The starting design is a 74-residue minibinder of helices and strands, and it has no reliably predicted way of sitting on its target, a bacterial PIN domain-containing protein.

Target: MAIYFIDSSALVKRYISETGSAWVLELFDPTLNNEVFIAAITSVEIIAAITRRSRGGSISITDATITRNQFKRDLQKDYQIVEITENVINSGIVLSETYGLRGYDAIQLAVGRAVNSICIANGLPSITFVSADNELNAAVGSEGLMIENPNSHS

Starting binder: MFKYIEINADEMAEILKKKGGKIDYKPSKDPDDDPDDDIVLLDLTEPDGNERYFKIKKSEFKLFLKNQLDEELI

Modelled complex:
């Protein structure tokens, strides 16, 4: 069993076929017994990514509707959703100051760090942070977290 | 034949306070489990080699994790 925290840049690959999608899909094989965490804001970002592809014409309105409904179902059963608390925001402020991250990248890292800390404190494995964003991954690595980039597995 | 004892979020927190064991988490395929709420199996091997077997609804597992995060983040 592995524990993943998945950033929006990687999670979108489950719903929109692109580089690394096959690898991302394999994380959800139920025989692997993986646990997947996402930040609450990631739910909005995935919906936005699907909708923008449809408005841009790269996927049909019908396919976009099917895909958004599948994501909404997955939100109910596949993901451990982490709320954005005041402590997460305070951590994100510090991380943004330290690494120059965009606000929601700093929040993603703050949530991933919190999940990792809780896993270790409870005898669970340390997490793997999954992101296709190179700047975010540099900060993740500087925080001592394990990293996987789906773009490396195409 | 292993018999998994069903636990809730609070019971899981109590069990995991003990350190030094190995924990393995597995999905359940038992047909008697609720088809709308996945079951997580916990196979705990204590440091002395004794094995304990628990099951928890995924909703209770999520509540356990949320409670631990709230305690650390609040």
């Amino acid at each position: 069993m592995a524990i993943y925290f998945i950033d929006s840049s990687a999670l979108v690959k489950r719903y929109i076929s692109e580089t690394g999608s096959a690898w991302v899909l394999e994380l959800f094989d139920p025989t692997l017994n993986n646990e997947v965490f996402i930040a609450a804001i990631t739910s909005v970002e995935i919906i936005a990514a699907i909708t923008r592809r449809s408005r841009g014409g790269s996927i049909s309105i019908t396919d976009a509707t099917i895909t958004r409904n599948q994501f909404k179902r997955d939100l109910q059963k596949d993901y451990q959703i982490v709320e954005i608390t005041e402590n997460v925001i305070n951590s994100g402020i510090v991380l943004s100051e330290t690494y120059g991250l965009r606000g929601y990248d700093a929040i993603q890292l703050a949530v991933g760090r919190a999940v990792n800390s809780i896993c270790i404190a409870n005898g669970l494995p340390s997490i793997t942070f999954v992101s296709a964003d190179n700047e975010l991954n540099a900060a993740v690595g500087s925080e001592g977290l394990m990293i996987e980039n789906p773009n490396s597995h195409s | 034949m292993f018999k998994y004892i069903e636990i809730n979020a609070d019971e899981m927190a109590e069990i995991l306070k003990k350190k030094g064991g190995k924990i393995d988490y597995k999905p359940s395929k038992d047909p008697d489990d609720d088809p709308d709420d996945d079951i997580v199996l916990l196979d705990l091997t204590e440091p002395d080699g004794n094995e304990r077997y628990f099951k928890i609804k995924k909703s209770e597992f999520k509540l356990f994790l949320k409670n631990q995060l709230d305690e650390e983040l609040i």

All structures and binding outcomes here come from computation, and none has been measured. Each mutant is made from the best design so far, the parent, and compared with it. Replacements are always in the binder.

## Mutant 1: F64Q

With F64Q included, the binder is predicted to underperform the parent. An aromatic ring in the binder's second helix becomes a polar amide. Neither design docks convincingly, so I can only suspect that the loss of hydrophobic surface matters. F64 stays.

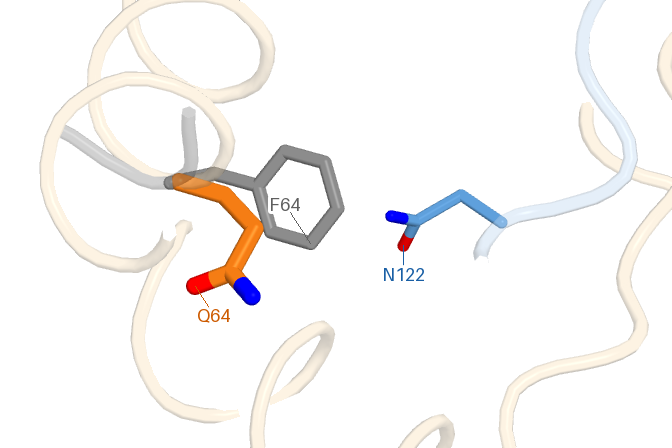
F64Q near target N122, with the old side chain in gray, the new one in orange and the target in blue. Each close-up shows one of several predicted models, with close polar atoms joined by dashes; the text counts only contacts that most of the models share.

## Mutant 2: L69I

Versus the parent, L69I is predicted to bind about equally well. This mutant does take up a defined position, with I69, in the second helix, against target F37 and I118. A branched hydrocarbon suits those greasy neighbours, but it brings no clear advantage, and leucine is kept.

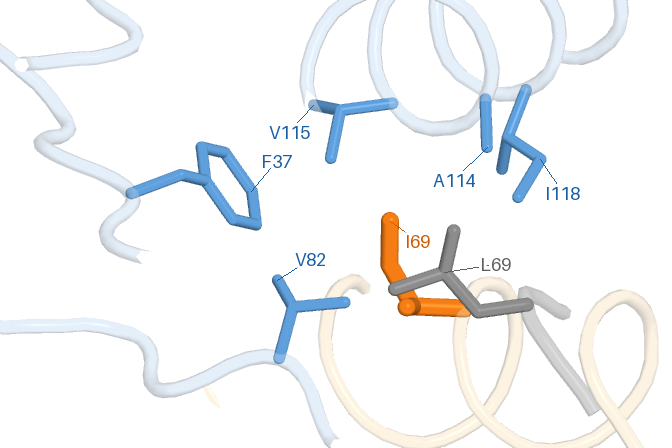
L69I among target F37, V82, A114, V115 and I118.

## Mutant 3: L69R

Applied to the parent, L69R disfavors predicted binding. There is no trustworthy placement before or after. If arginine faces the hydrophobic patch that isoleucine found, burying its charge would probably be costly.

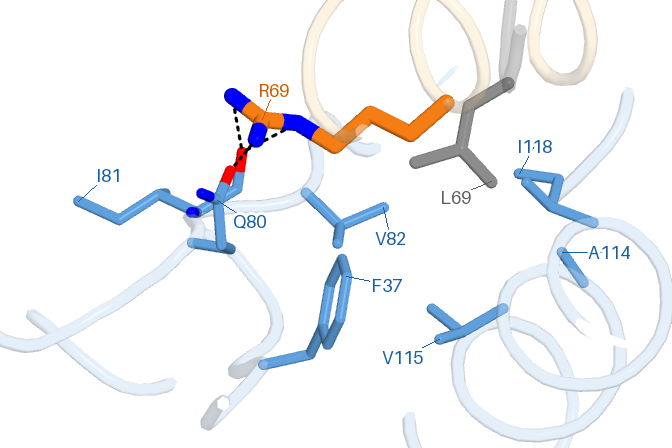
L69R with target F37, Q80, I81, V82, A114, V115 and I118.

## Mutant 4: K26F

For K26F, predicted affinity goes down. A charged side chain on the binder's first strand becomes aromatic, but neither version settles on the target, so contacts offer no explanation.

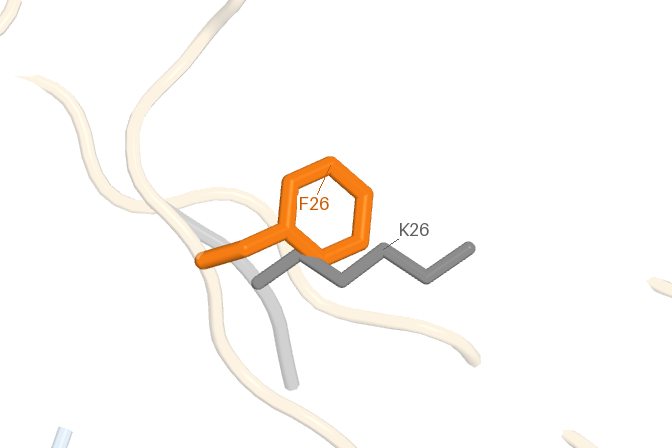
K26F, with the parent overlaid on the new pose and no target residue near enough to draw.

## Mutant 5: F64L

Computed against the parent, F64L comes out negative for binding. Docking is again uncertain for both. Since leucine and glutamine each fall short, I infer that position 64 favors the size or flatness of the ring, beyond simple hydrophobicity.

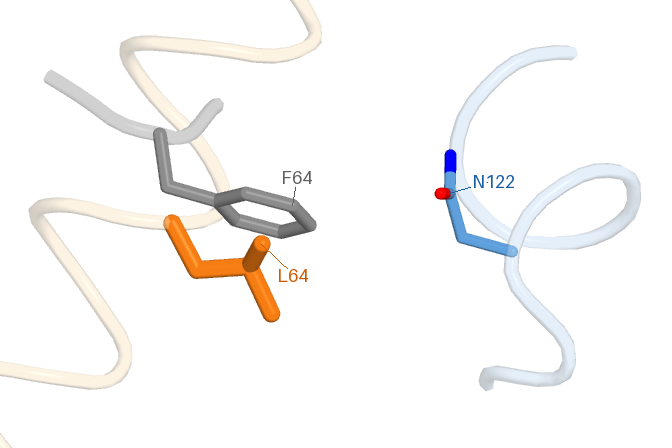
F64L beside target N122.

## Mutant 6: F61N

A binder carrying F61N is expected to bind less well than the parent. Asparagine takes a large nonpolar surface away from the second helix. Without a dependable complex, I cannot tell whether that affects the interface or the binder's own packing.

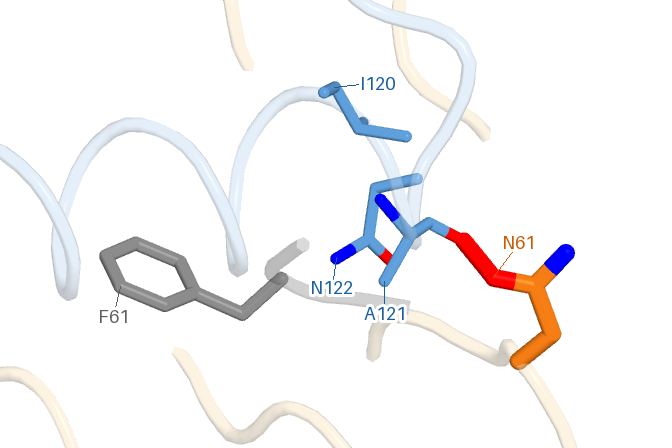
F61N near target I120, A121 and N122, with the parent overlaid on the new pose.

## Mutant 7: D24P

Relative to the parent, D24P binds worse in the prediction. Proline removes a charge and a backbone NH from the first strand, which might disturb it, though neither design sits firmly enough to judge. The starting design remains the parent.

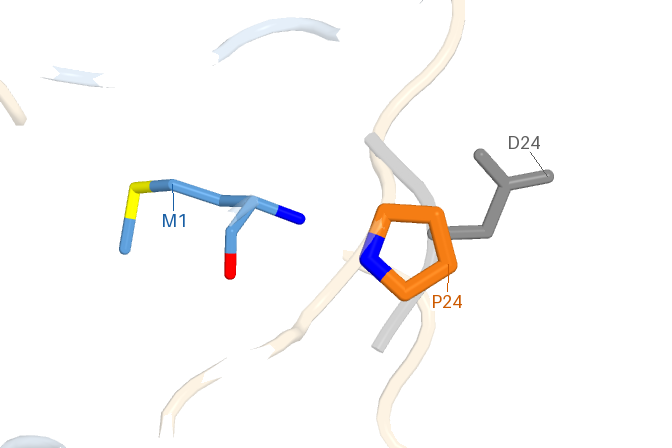
D24P near target M1, with the parent superposed on the new pose.

## Mutant 8: V40N+K62R

Introduced together, V40N+K62R favor predicted binding, and the binder now has a defined seat. Its R62, in the second helix, forms a salt bridge with target E35, hydrogen-bonds to the backbone of target K77 and lies against target Q80. Arginine's broad guanidinium group is well suited to such a network.

Binder N40, on the second strand, makes no consistent contact. That points toward arginine, but the replacements arrive together and neither can be credited alone. Both carry forward.

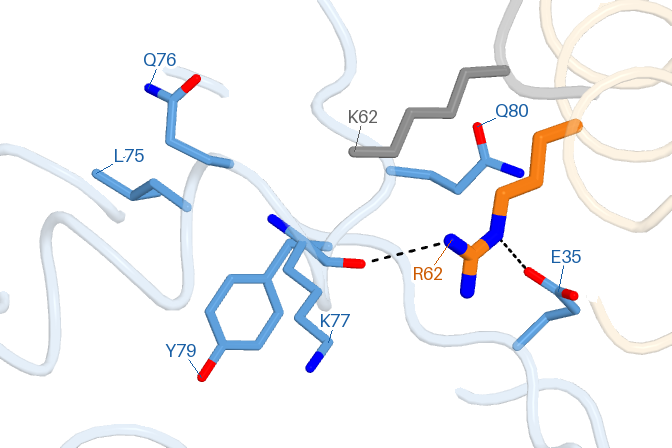
K62R with target E35, L75, Q76, K77, Y79 and Q80.

## Mutant 9: L73M

Predicted affinity drops with L73M. In the parent, L73 ends the second helix, resting on target T85 and V88 while its backbone hydrogen-bonds to target T85 and N87. With methionine, the whole placement becomes uncertain. The more flexible side chain may anchor this end poorly, and leucine stays.

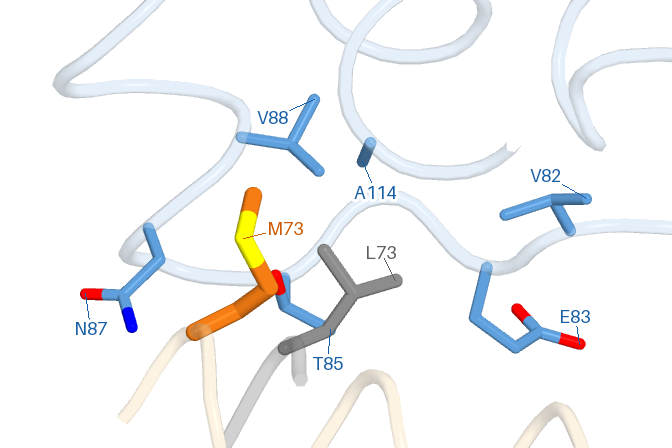
L73M among target V82, E83, T85, N87, V88 and A114.

## Mutant 10: D38P

The computed effect of D38P is positive for binding. The aspartate, in a binder loop, only grazes target N33, and proline has no lasting contact. Binder F61 also loses its packing against target M1. These contacts do not explain the gain, though a stiffer loop or the removal of a charge might. P38 joins the parent.

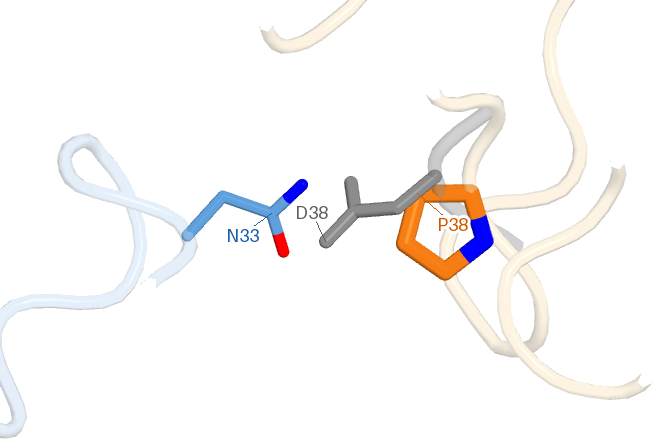
D38P beside target N33.

## Mutant 11: N40V

With N40V, which restores the starting residue, the binder is predicted to outbind the parent. Position 40 trades a hydrogen bond to target N33 for packing against target M1. Binder Y25 gains contact with target A2 and I3, including a hydrogen bond to the I3 backbone, while binder F61 leaves target L124.

Valine plausibly suits the neighbouring methionine better, and it is kept. This also suggests that K62R was the useful half of the earlier pair, although the background now includes P38.

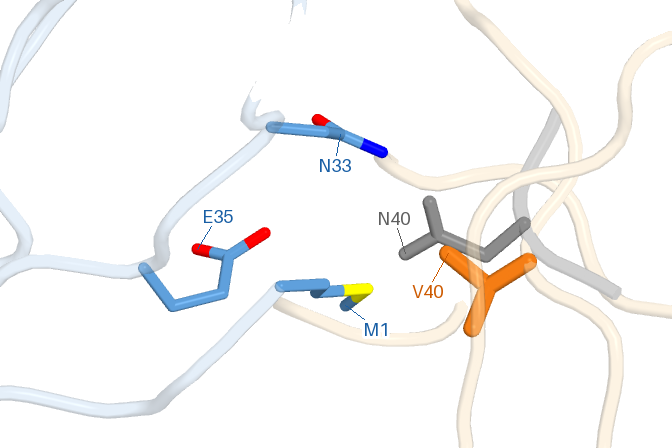
N40V with target M1, N33 and E35.

## Mutant 12: Y25P

Versus the parent, Y25P is predicted to bind better. The tyrosine, on the first strand, spreads over target M1, A2, I3, L124 and P125 and hydrogen-bonds to the I3 backbone. Proline keeps only target L124 and P125, but elsewhere binder P27, P38 and F61 pick up target L32, N33 and L124, respectively. My reading is that the compact ring lets the surrounding surface settle closer. P25 carries forward.

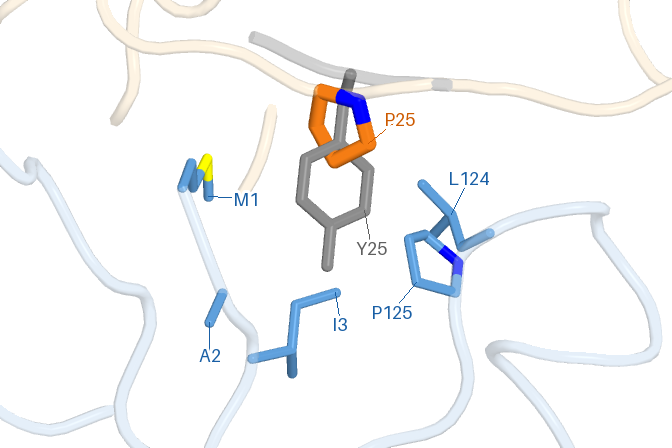
Y25P with target M1, A2, I3, L124 and P125.

## Mutant 13: K19Y

Applied to the parent, K19Y is neutral for predicted binding. Neither side chain engages the target steadily from this spot in the first helix. Nearby, binder L16 comes to rest on target N122, without evident benefit. The parent is unchanged.

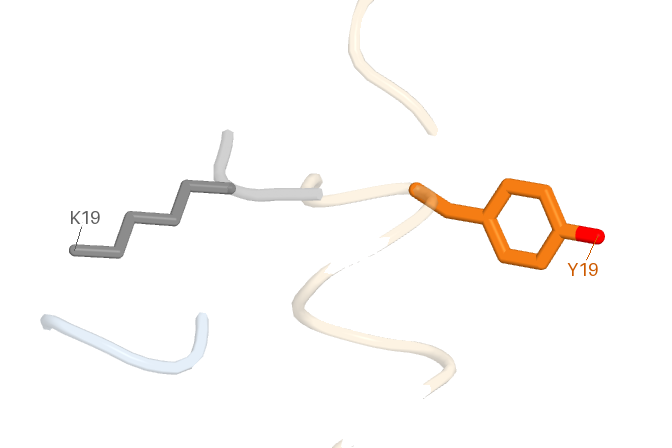
K19Y, with the parent overlaid on the new pose and no target residue within drawing range.

## Mutant 14: L16V

For L16V, predicted affinity is essentially flat. Leucine, in the first helix, just brushes target N122, whereas valine packs against it. The closer fit apparently counts for little by itself, and the parent stands.

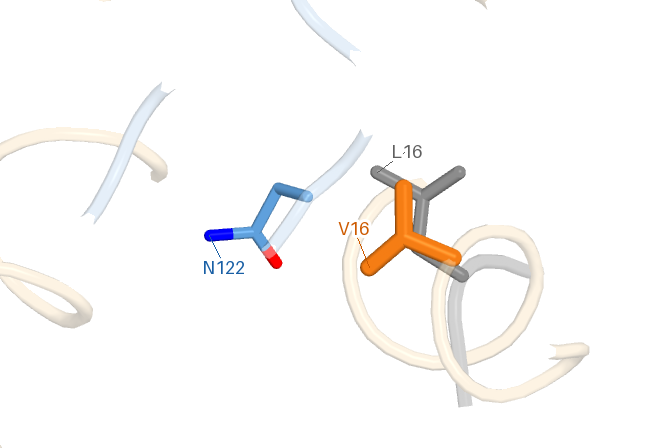
L16V beside target N122.

## Mutant 15: I74Q

Computed against the parent, I74Q comes out about level for binding. The binder's terminal residue loses its backbone hydrogen bond to target N87 and keeps only a glancing contact. Binder E72 gains a hydrogen bond to target S117, while binder P38 leaves target N33. These shifts may offset each other, and I74 stays.

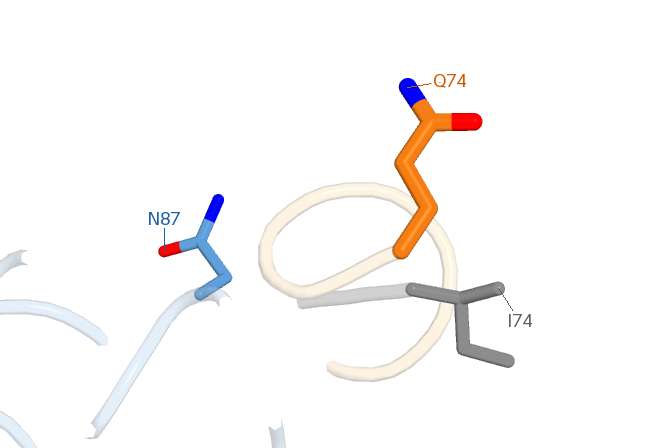
I74Q beside target N87.

## Mutant 16: F64N

With F64N included, predicted binding falls far below the parent's. Phenylalanine lies against target N122, whereas the short, polar replacement holds no steady contact. Binder Q68 also loses its packing there, and although binder L16 gains some, it does not compensate. As with the earlier glutamine and leucine, the likely problem is losing the broad aromatic face. F64 is retained.

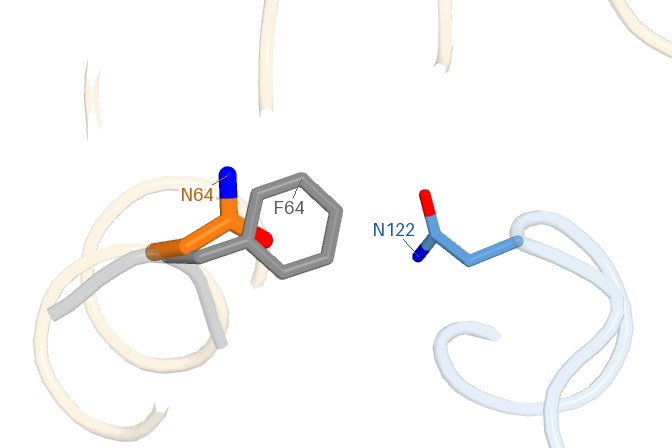
F64N beside target N122.

## Mutant 17: F2K+L16V+K19Y

Versus the parent, F2K+L16V+K19Y is predicted to bind better. Binder V16 again turns a light touch on target N122 into packing, and binder P38 loses target N33. Binder positions 2 and 19 make no steady contact before or after.

L16V and K19Y were each neutral on this same parent, so the gain could come from F2K or from the combination. Lysine might suit the N-terminal loop better than phenylalanine, but F2K is never tested alone, and the contacts leave the question open. All three are kept.

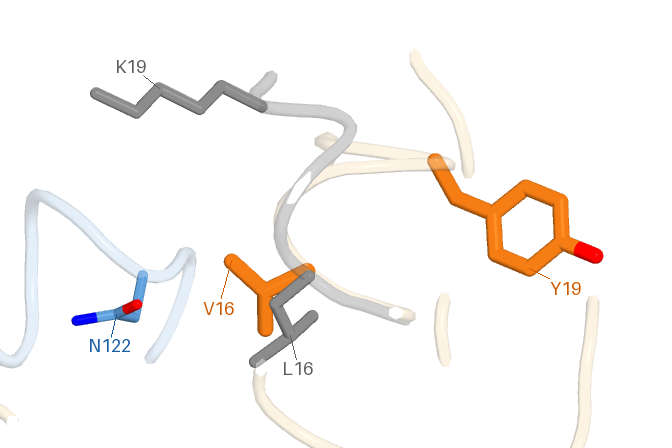
L16V and K19Y with target N122.

## Mutant 18: I74L

Applied to the parent, I74L leaves predicted binding about the same. Both residues hydrogen-bond to target N87 through their backbone, which presumably makes side-chain branching unimportant. Isoleucine stays.

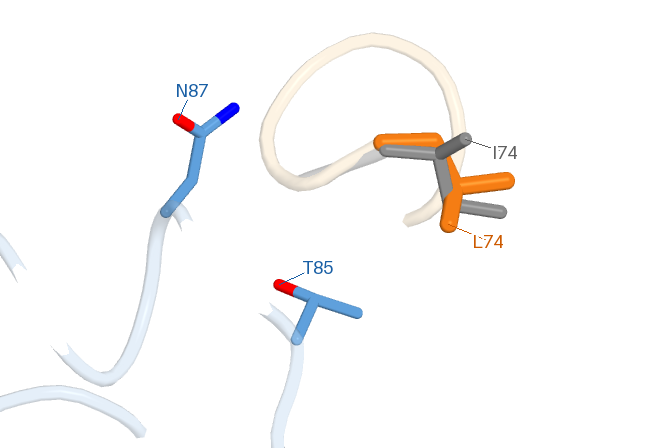
I74L with target T85 and N87.

## What the target wants

The best design is mutant 17, carrying F2K+L16V+K19Y+Y25P+D38P+K62R relative to the start. It is predicted to bind far better than the starting design, with a confidently modelled interface.

Its sequence: MKKYIEINADEMAEIVKKYGGKIDPKPSKDPDDDPDDPIVLLDLTEPDGNERYFKIKKSEFRLFLKNQLDEELI

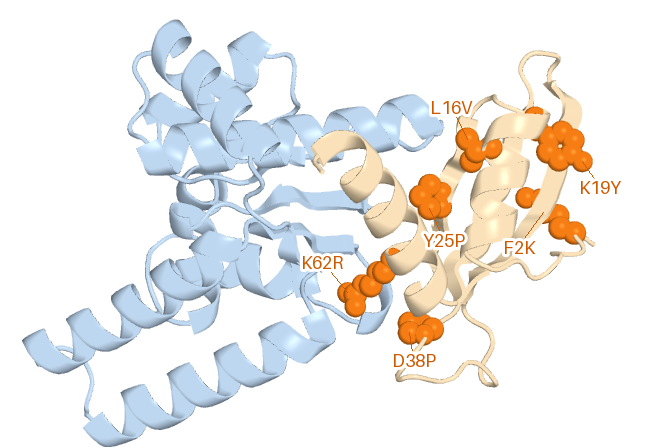
The whole final complex, with the target in pale blue, the binder in pale orange and side chains that differ from the start as orange spheres.

The predictions favor an interface carried mainly by the binder's second helix. Its aromatic F61 covers target M1 and L124, and F64 lies on target N122. Its aliphatic L65, L69 and L73 span target F37, V88, A114, V115 and I118, and isoleucine was tolerated at 69 in the starting design. Polar contacts flank this stripe: the positively charged binder K58 and R62 pair with target E35, binder Q68 hydrogen-bonds to target N122, and the binder's C-terminal backbone meets target T85 and N87, with latitude for the side chain at 74.

On the binder's strands, the predictions favor compact nonpolar residues, with P25 against target M1, L124 and P125, and V40 against target M1. They also favor binder P38, and K2, V16 and Y19 as a set, for less clear reasons.

They disfavor glutamine, leucine or asparagine at binder position 64, and methionine at 73. Asparagine at 61, arginine at 69, proline at 24 and phenylalanine at 26 also fare worse, though these were tried only before the parent had a defined seat.